# Nanobody mutants against an AcrR family regulator

The target is an AcrR family transcriptional regulator from Acidobacteriota.

Target sequence: MQKNKTDKRSRLIQTAAKLAYRQGFRKTTLADIAEEAQVPLGNVYYYFKTKDELAAAIVEHHLKQLETSRQSWEEMDSPKERLYACVQMTAENARALARGGCSVGTLCTELRKEGGALAKLAAVLFTEHLAWIEAQFRAMGGNDDVRGLAIHLLSALQGIAVLSNSFEEPALVALETGRLKDWIRAM

Starting nanobody, numbered sequentially along the chain: QWQLVESGGGLVQAGGSLRLSCTASGFTVEDGRVGWYRQTAGNEREWVAFIYLGGITMYADSVKGRFTISRDNAKNTVYLQMNSLKPEDTAVYYCAAKDYRRANQPDYWGQGTPVTVSS

Predicted complex (target, then binder):
Amino acid sequence: MQKNKTDKRSRLIQTAAKLAYRQGFRKTTLADIAEEAQVPLGNVYYYFKTKDELAAAIVEHHLKQLETSRQSWEEMDSPKERLYACVQMTAENARALARGGCSVGTLCTELRKEGGALAKLAAVLFTEHLAWIEAQFRAMGGNDDVRGLAIHLLSALQGIAVLSNSFEEPALVALETGRLKDWIRAM
Amino acid sequence: QWQLVESGGGLVQAGGSLRLSCTASGFTVEDGRVGWYRQTAGNEREWVAFIYLGGITMYADSVKGRFTISRDNAKNTVYLQMNSLKPEDTAVYYCAAKDYRRANQPDYWGQGTPVTVSS
């Protein structure tokens, strides 16, 4: 069975994602990960030979987390309730957003500066999430510009994360996510 | 009614190559994510490679550099080119897809195509 190796790799990726969020991806080294995870550096090198491999693994980690969240929201019968759950995820993270911003959004911005394949890989996080939001608005009916509605919602959620982080103001998250829920309900 | 049909599996010697195909009907491969899992006897399905919206690809570490996923939108087909095959690549390979044009749809799965890599 390969379960023990998979568990160790997953734990290292989770540690790496946490450090990248807390201190920035550029500043996060394989040695930092080994220290945080309390393992020898050689154990980290066993799984990740380069920082690019690490970046790809962190993106994969976030993608899987978002997919899991969307799958749980898809158990709800109503597209409005699914969109509410999407907004509620941001609302529930108010203190973390005020302290560090959106983990997905900040990673995408950092990897965009690296350019190339990593930037394109990171964009999958938003592309897949946006497509899911668009499908919910399509299911609601009554507006032909479902792409525009999805862009508006995702832009607003990312803007909430940026501003709440910039001002260290978790109360802004509650206020603005409340406005987004009211907007969805009025539709 | 939608369907995923895999083909291209078979027996090959180590170091050889195979090309798997996954043809979709009932939805458009360009409108979702499509890719491959594999399963050995007694184990859970292992994620292998996926092509996402916009054509972005991701690969499991065990296949990077050896496998290439691609999409032919005109044929509504996704391919997995498997080069430098090893005995540990022996598995049943399943095509899986998510159609983003439809809210609240589970992933679609093919029936699987067996691949055996002999030493």

All structures and binding changes here are computed predictions, and none has been checked by experiment.

## CDR2 and the flank of CDR3

Q: Is the mutant with Y to F at position 52 a weaker or stronger partner for the target?

A: Much stronger, by prediction, and it becomes the current lead. Either CDR2 ring rests against target L63, V124 and E128, so this largely nonpolar spot may be better off without the hydroxyl. Elsewhere, binder W47 gains a hydrogen bond to target E60, binder K98 moves its salt bridge from target E74 to E67, and some CDR3 packing is lost.

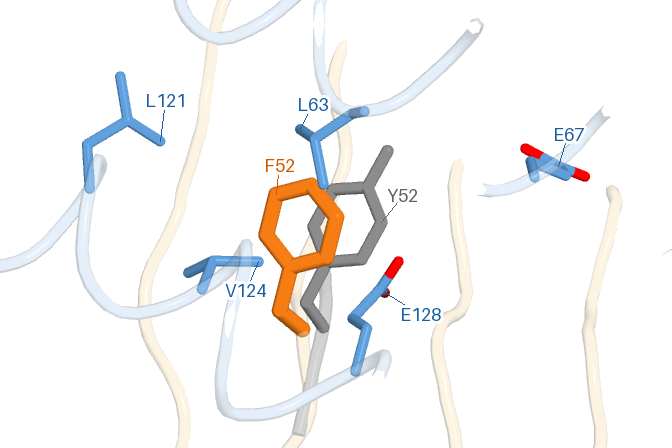
Y to F at position 52, with the old side chain gray, the new one orange, and target residues including L63, V124 and E128 blue. In every panel, a dashed line is a polar contact in that particular model; the text counts only contacts that most of the models share.

Q: Would Q to S at position 105 outcompete the current lead?

A: No, it is expected to lose. The CDR3 glutamine makes a backbone hydrogen bond with target E74 and lies against W132. Serine only grazes E74 and seems too short to reach the tryptophan.

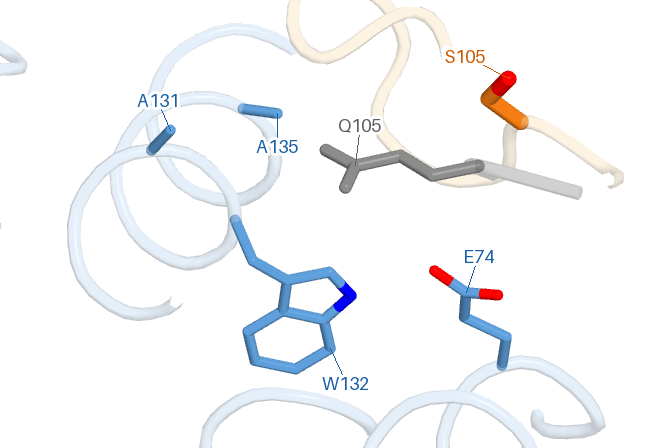
Q to S at position 105, near target E74 and W132.

Q: Does L to T at position 53 reduce the binder's hold on the target?

A: Yes, the predicted hold is greatly reduced. This CDR2 leucine sits against target T127. Threonine, shorter and more polar, may cover that surface poorly, but the mutant cannot be placed reliably enough to tell.

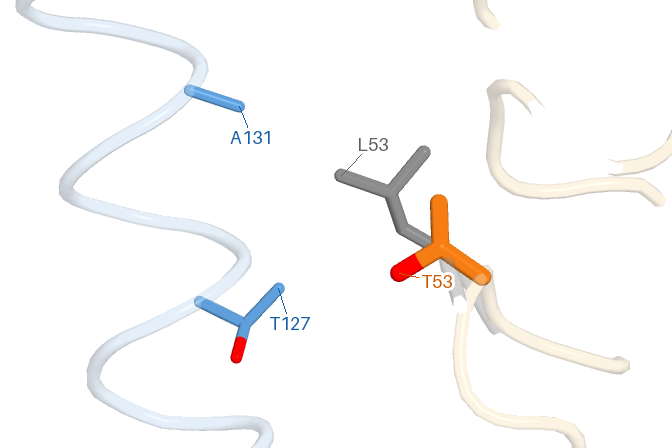
L to T at position 53, near target T127 and A131.

## CDR1 and CDR3 around target E67 and E74

Q: Would R to K at position 33 be a gain or a loss for binding?

A: A large predicted loss. The CDR1 arginine forms a salt bridge with target E67, whereas the lysine mutant has no dependable modelled complex. Positive charge alone is apparently not enough.

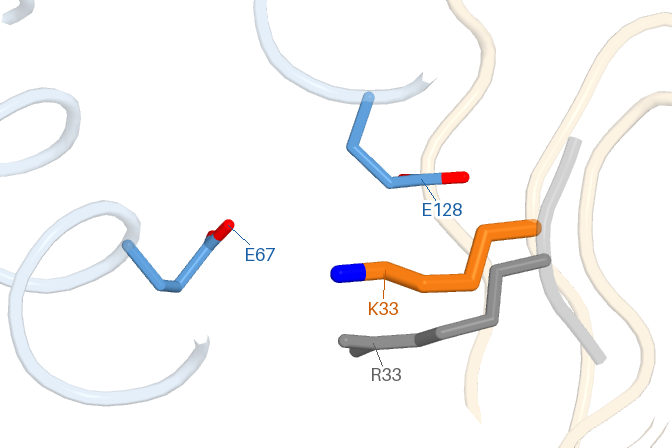
R to K at position 33, near target E67 and E128.

Q: What is the verdict on N to G at position 104: tighter, looser or the same?

A: Much looser, as modelled. Both residues only brush target E74 and R82, but binder K98 loses its contact with target E67, and binder A103 its backbone hydrogen bond with target Q136. Glycine's flexibility may unsettle CDR3.

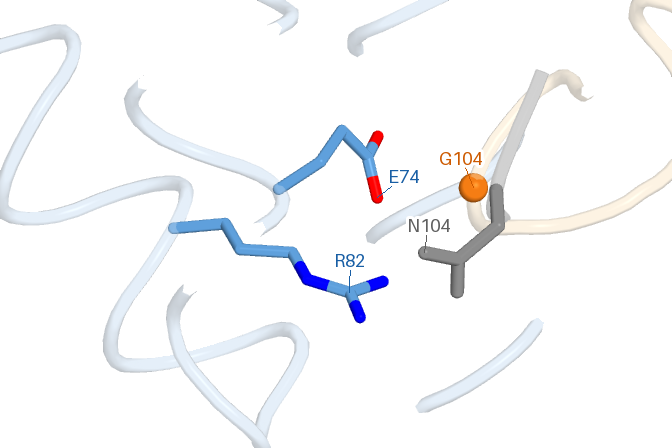
N to G at position 104, near target E74 and R82.

Q: Does R to Y at position 33 make a weaker or stronger partner?

A: Far weaker, the prediction suggests. A bulky, neutral ring cannot reproduce arginine's salt bridge with target E67, though the mutant's own contacts are too uncertain to describe.

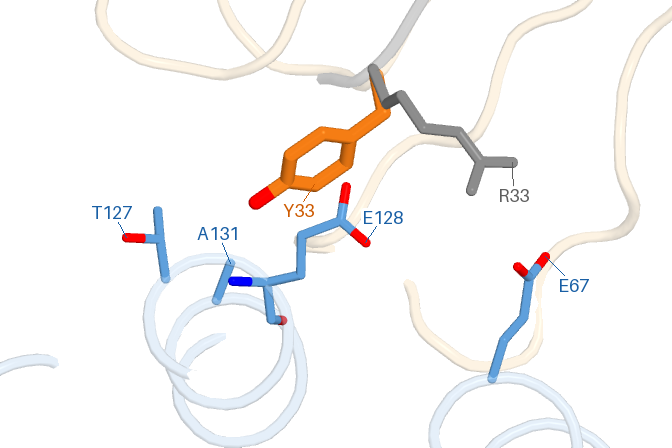
R to Y at position 33, overlaid on the earlier design's pose, near target E67 and E128.

Q: Would Q to R at position 105 beat the current lead for the target?

A: No, it is predicted to lose badly. Arginine keeps contact with target W132 and forms salt bridges with E67 and E74, but it presses against the positive target R70. Binder R33 also loses its bridge to E67. Crowding and repulsion may outweigh the new pairings.

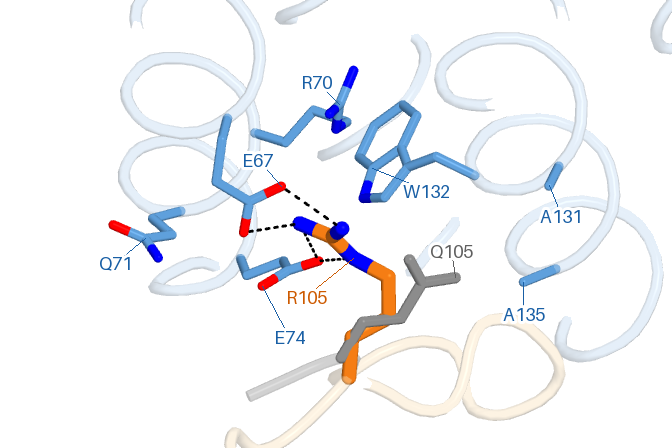
Q to R at position 105, near target E67, R70, E74 and W132.

Q: Does N to R at position 104 reduce how well the binder holds on?

A: No, the computed hold becomes firmer, and this mutant, which retains F52, is now the current lead. Where asparagine hardly meets the target, arginine lies along E74, hydrogen-bonds to the backbone of E74 and M76, and forms a salt bridge with D77. Its reach into this acidic patch seems to outweigh the nearness of target R82.

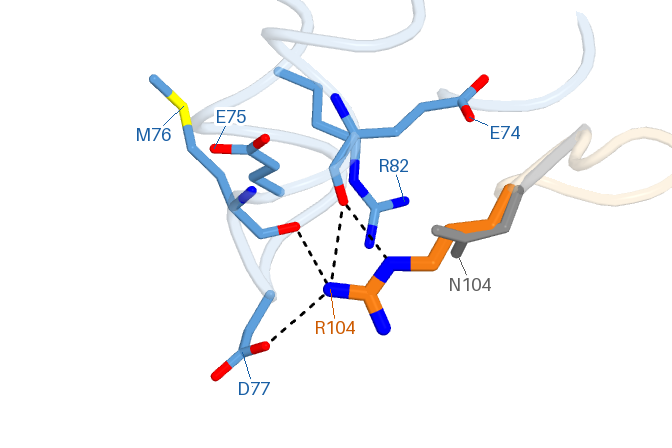
N to R at position 104, near target E74, M76, D77 and R82.

## CDR3 along target E128 to A139

Q: Would R to A at position 101 be a gain or a loss?

A: A loss, by prediction. Arginine sits near the like-charged target R138, which alanine scarcely reaches. Removing that repulsion ought to help, so the local contacts do not explain the result. Separately, binder D61 comes near target E53, another like-charge pairing.

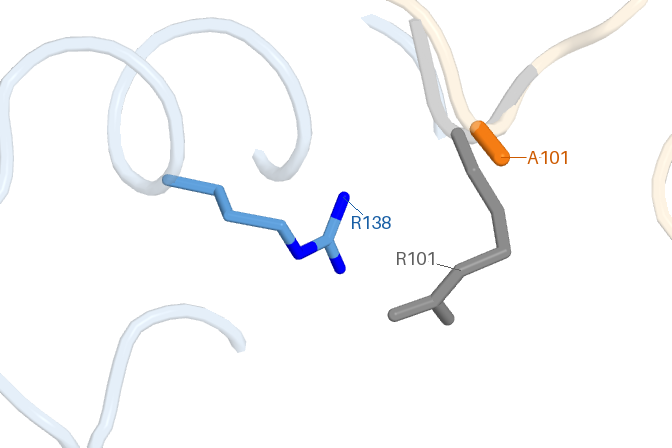
R to A at position 101, near target R138.

Q: Does Y to R at position 100 give tighter, looser or the same binding?

A: About the same, as computed, so the current lead stays. Tyrosine hydrogen-bonds to target E128 and rests on E128 and A131. Arginine forms salt bridges with target E67 and E128 but approaches R70, while binder R33 loses its bridge to E67. These changes may cancel.

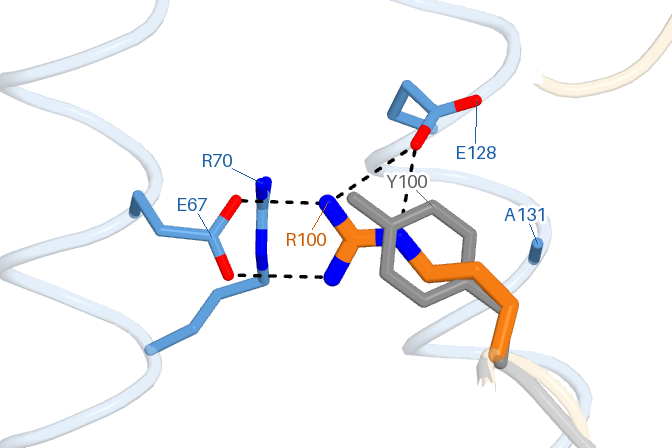
Y to R at position 100, near target E67, R70 and E128.

Q: Is the mutant with Y to F at position 100 a weaker or stronger partner?

A: Neither, in the prediction, and it is not carried forward. The ring still lies against target E128 and A131 but loses its hydrogen bond. That bond may matter little, or a new salt bridge from binder R33 to E128 may compensate.

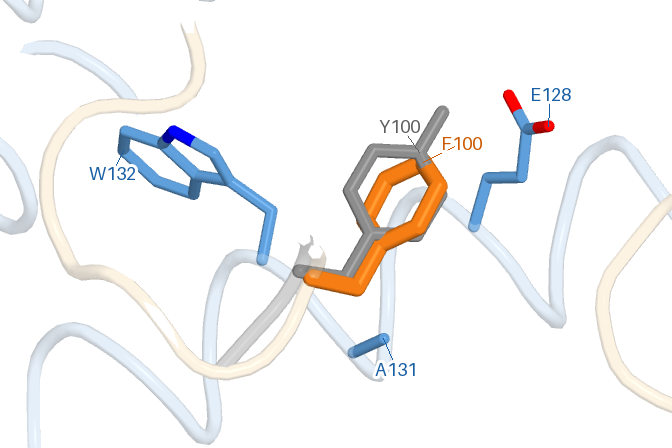
Y to F at position 100, near target E128, A131 and W132.

Q: Would A to L at position 103 outcompete the current lead?

A: No, it is expected to fall far behind. Alanine makes a backbone hydrogen bond with target Q136. Leucine bonds with target R82 instead and touches R82, Q136 and A139, while binder R104 loses its packing against target E74 and its bond to M76. The extra bulk probably displaces this useful neighbor.

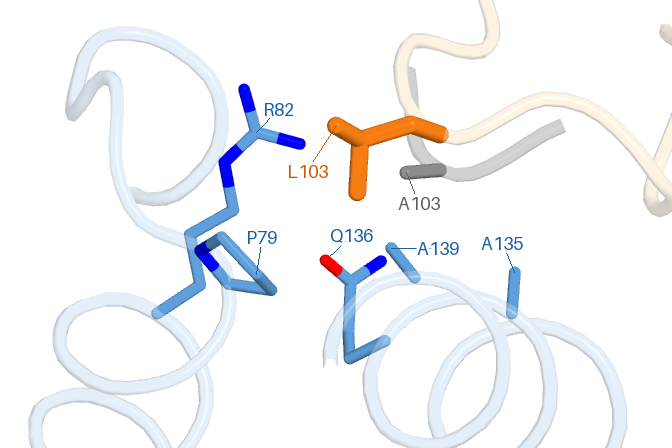
A to L at position 103, near target R82, Q136 and A139.

Q: Does R to E at position 101 loosen the binder's hold?

A: Yes, the modelled hold drops sharply. Glutamate could in principle turn arginine's repulsion from target R138 into attraction, yet no trustworthy bound arrangement emerges, leaving the loss unexplained.

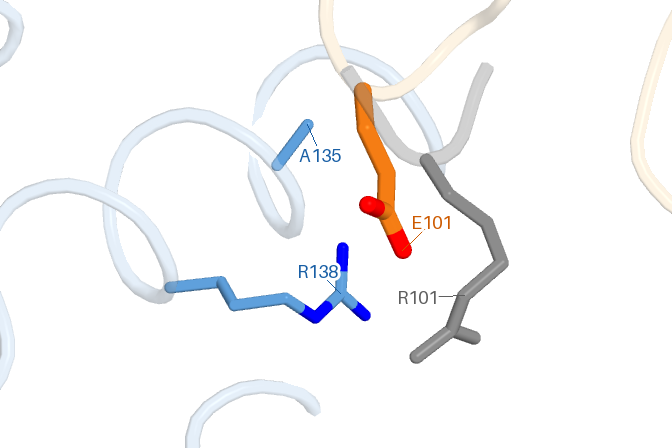
R to E at position 101, overlaid on the earlier design's pose, near target A135 and R138.

## CDR2 and CDR3 around target V124 and E128

Q: Would I to T at position 56 be a gain or a loss?

A: Neither one is predicted, so isoleucine stays. Threonine gives up contact with target K120 but still meets L121 and V124, which seems sufficient at this CDR2 position.

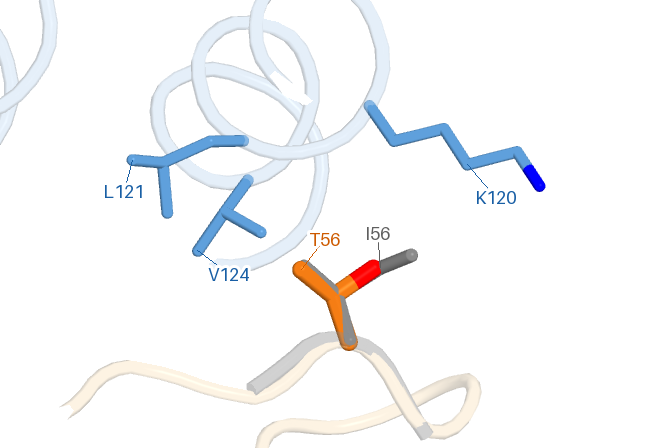
I to T at position 56, near target K120, L121 and V124.

Q: What is the verdict on Y to V at position 100: tighter, looser or the same?

A: Looser, by prediction. Valine still touches target E128 but loses the hydrogen bond and the contact with A131. The binder shifts, parting its W47 from target E60 and its F52 from E128, although its R33 gains a bridge to E128. Valine may be too short to support the original fit.

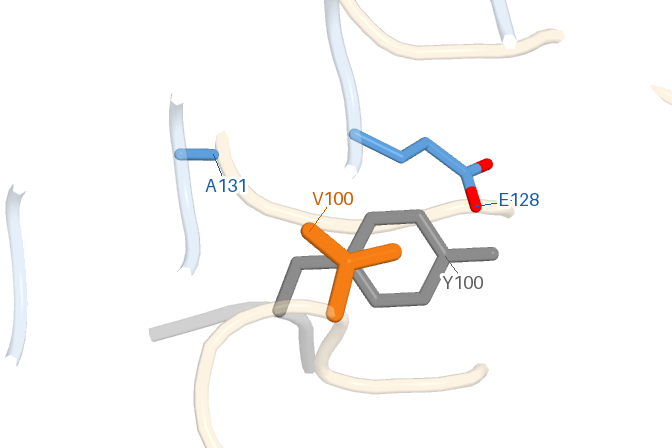
Y to V at position 100, with the old binder overlaid on the new pose, near target E128 and A131.

## The whole interface

The best design combines Y to F at position 52 with N to R at position 104, and is predicted to bind far better than the start.

Final sequence: QWQLVESGGGLVQAGGSLRLSCTASGFTVEDGRVGWYRQTAGNEREWVAFIFLGGITMYADSVKGRFTISRDNAKNTVYLQMNSLKPEDTAVYYCAAKDYRRARQPDYWGQGTPVTVSS

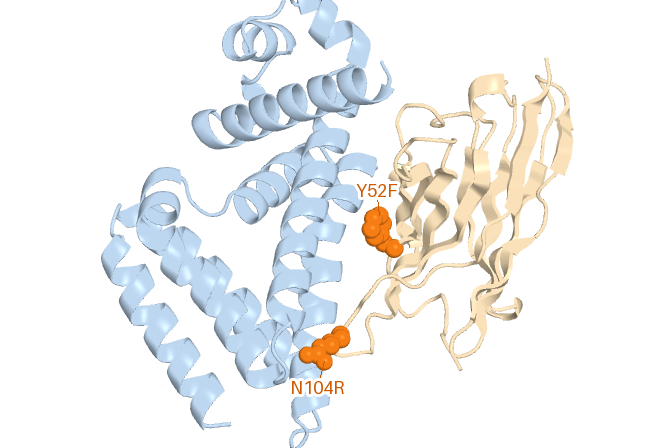
The final complex, with the target pale blue, the binder pale orange and the side chains that differ from the start as orange spheres.

In CDR2, the predictions favor nonpolar side chains against the target's helical surface: phenylalanine at 52 and leucine at 53, with either isoleucine or threonine at 56. Facing the acidic target residues E67, E74 and D77, they favor binder arginines at 33 and 104, alongside the unvaried K98. The rest of CDR3 does best with arginine at 101, a small alanine at 103 and a neutral glutamine at 105, while position 100 accepts large side chains (tyrosine, phenylalanine or arginine).

The predictions disfavor threonine at 53, lysine or tyrosine at 33, valine at 100, alanine or glutamate at 101, leucine at 103, glycine at 104, and serine or arginine at 105. A replacement that adds contacts or seems to match charges can still fare worse, so its effect on neighboring residues deserves equal attention.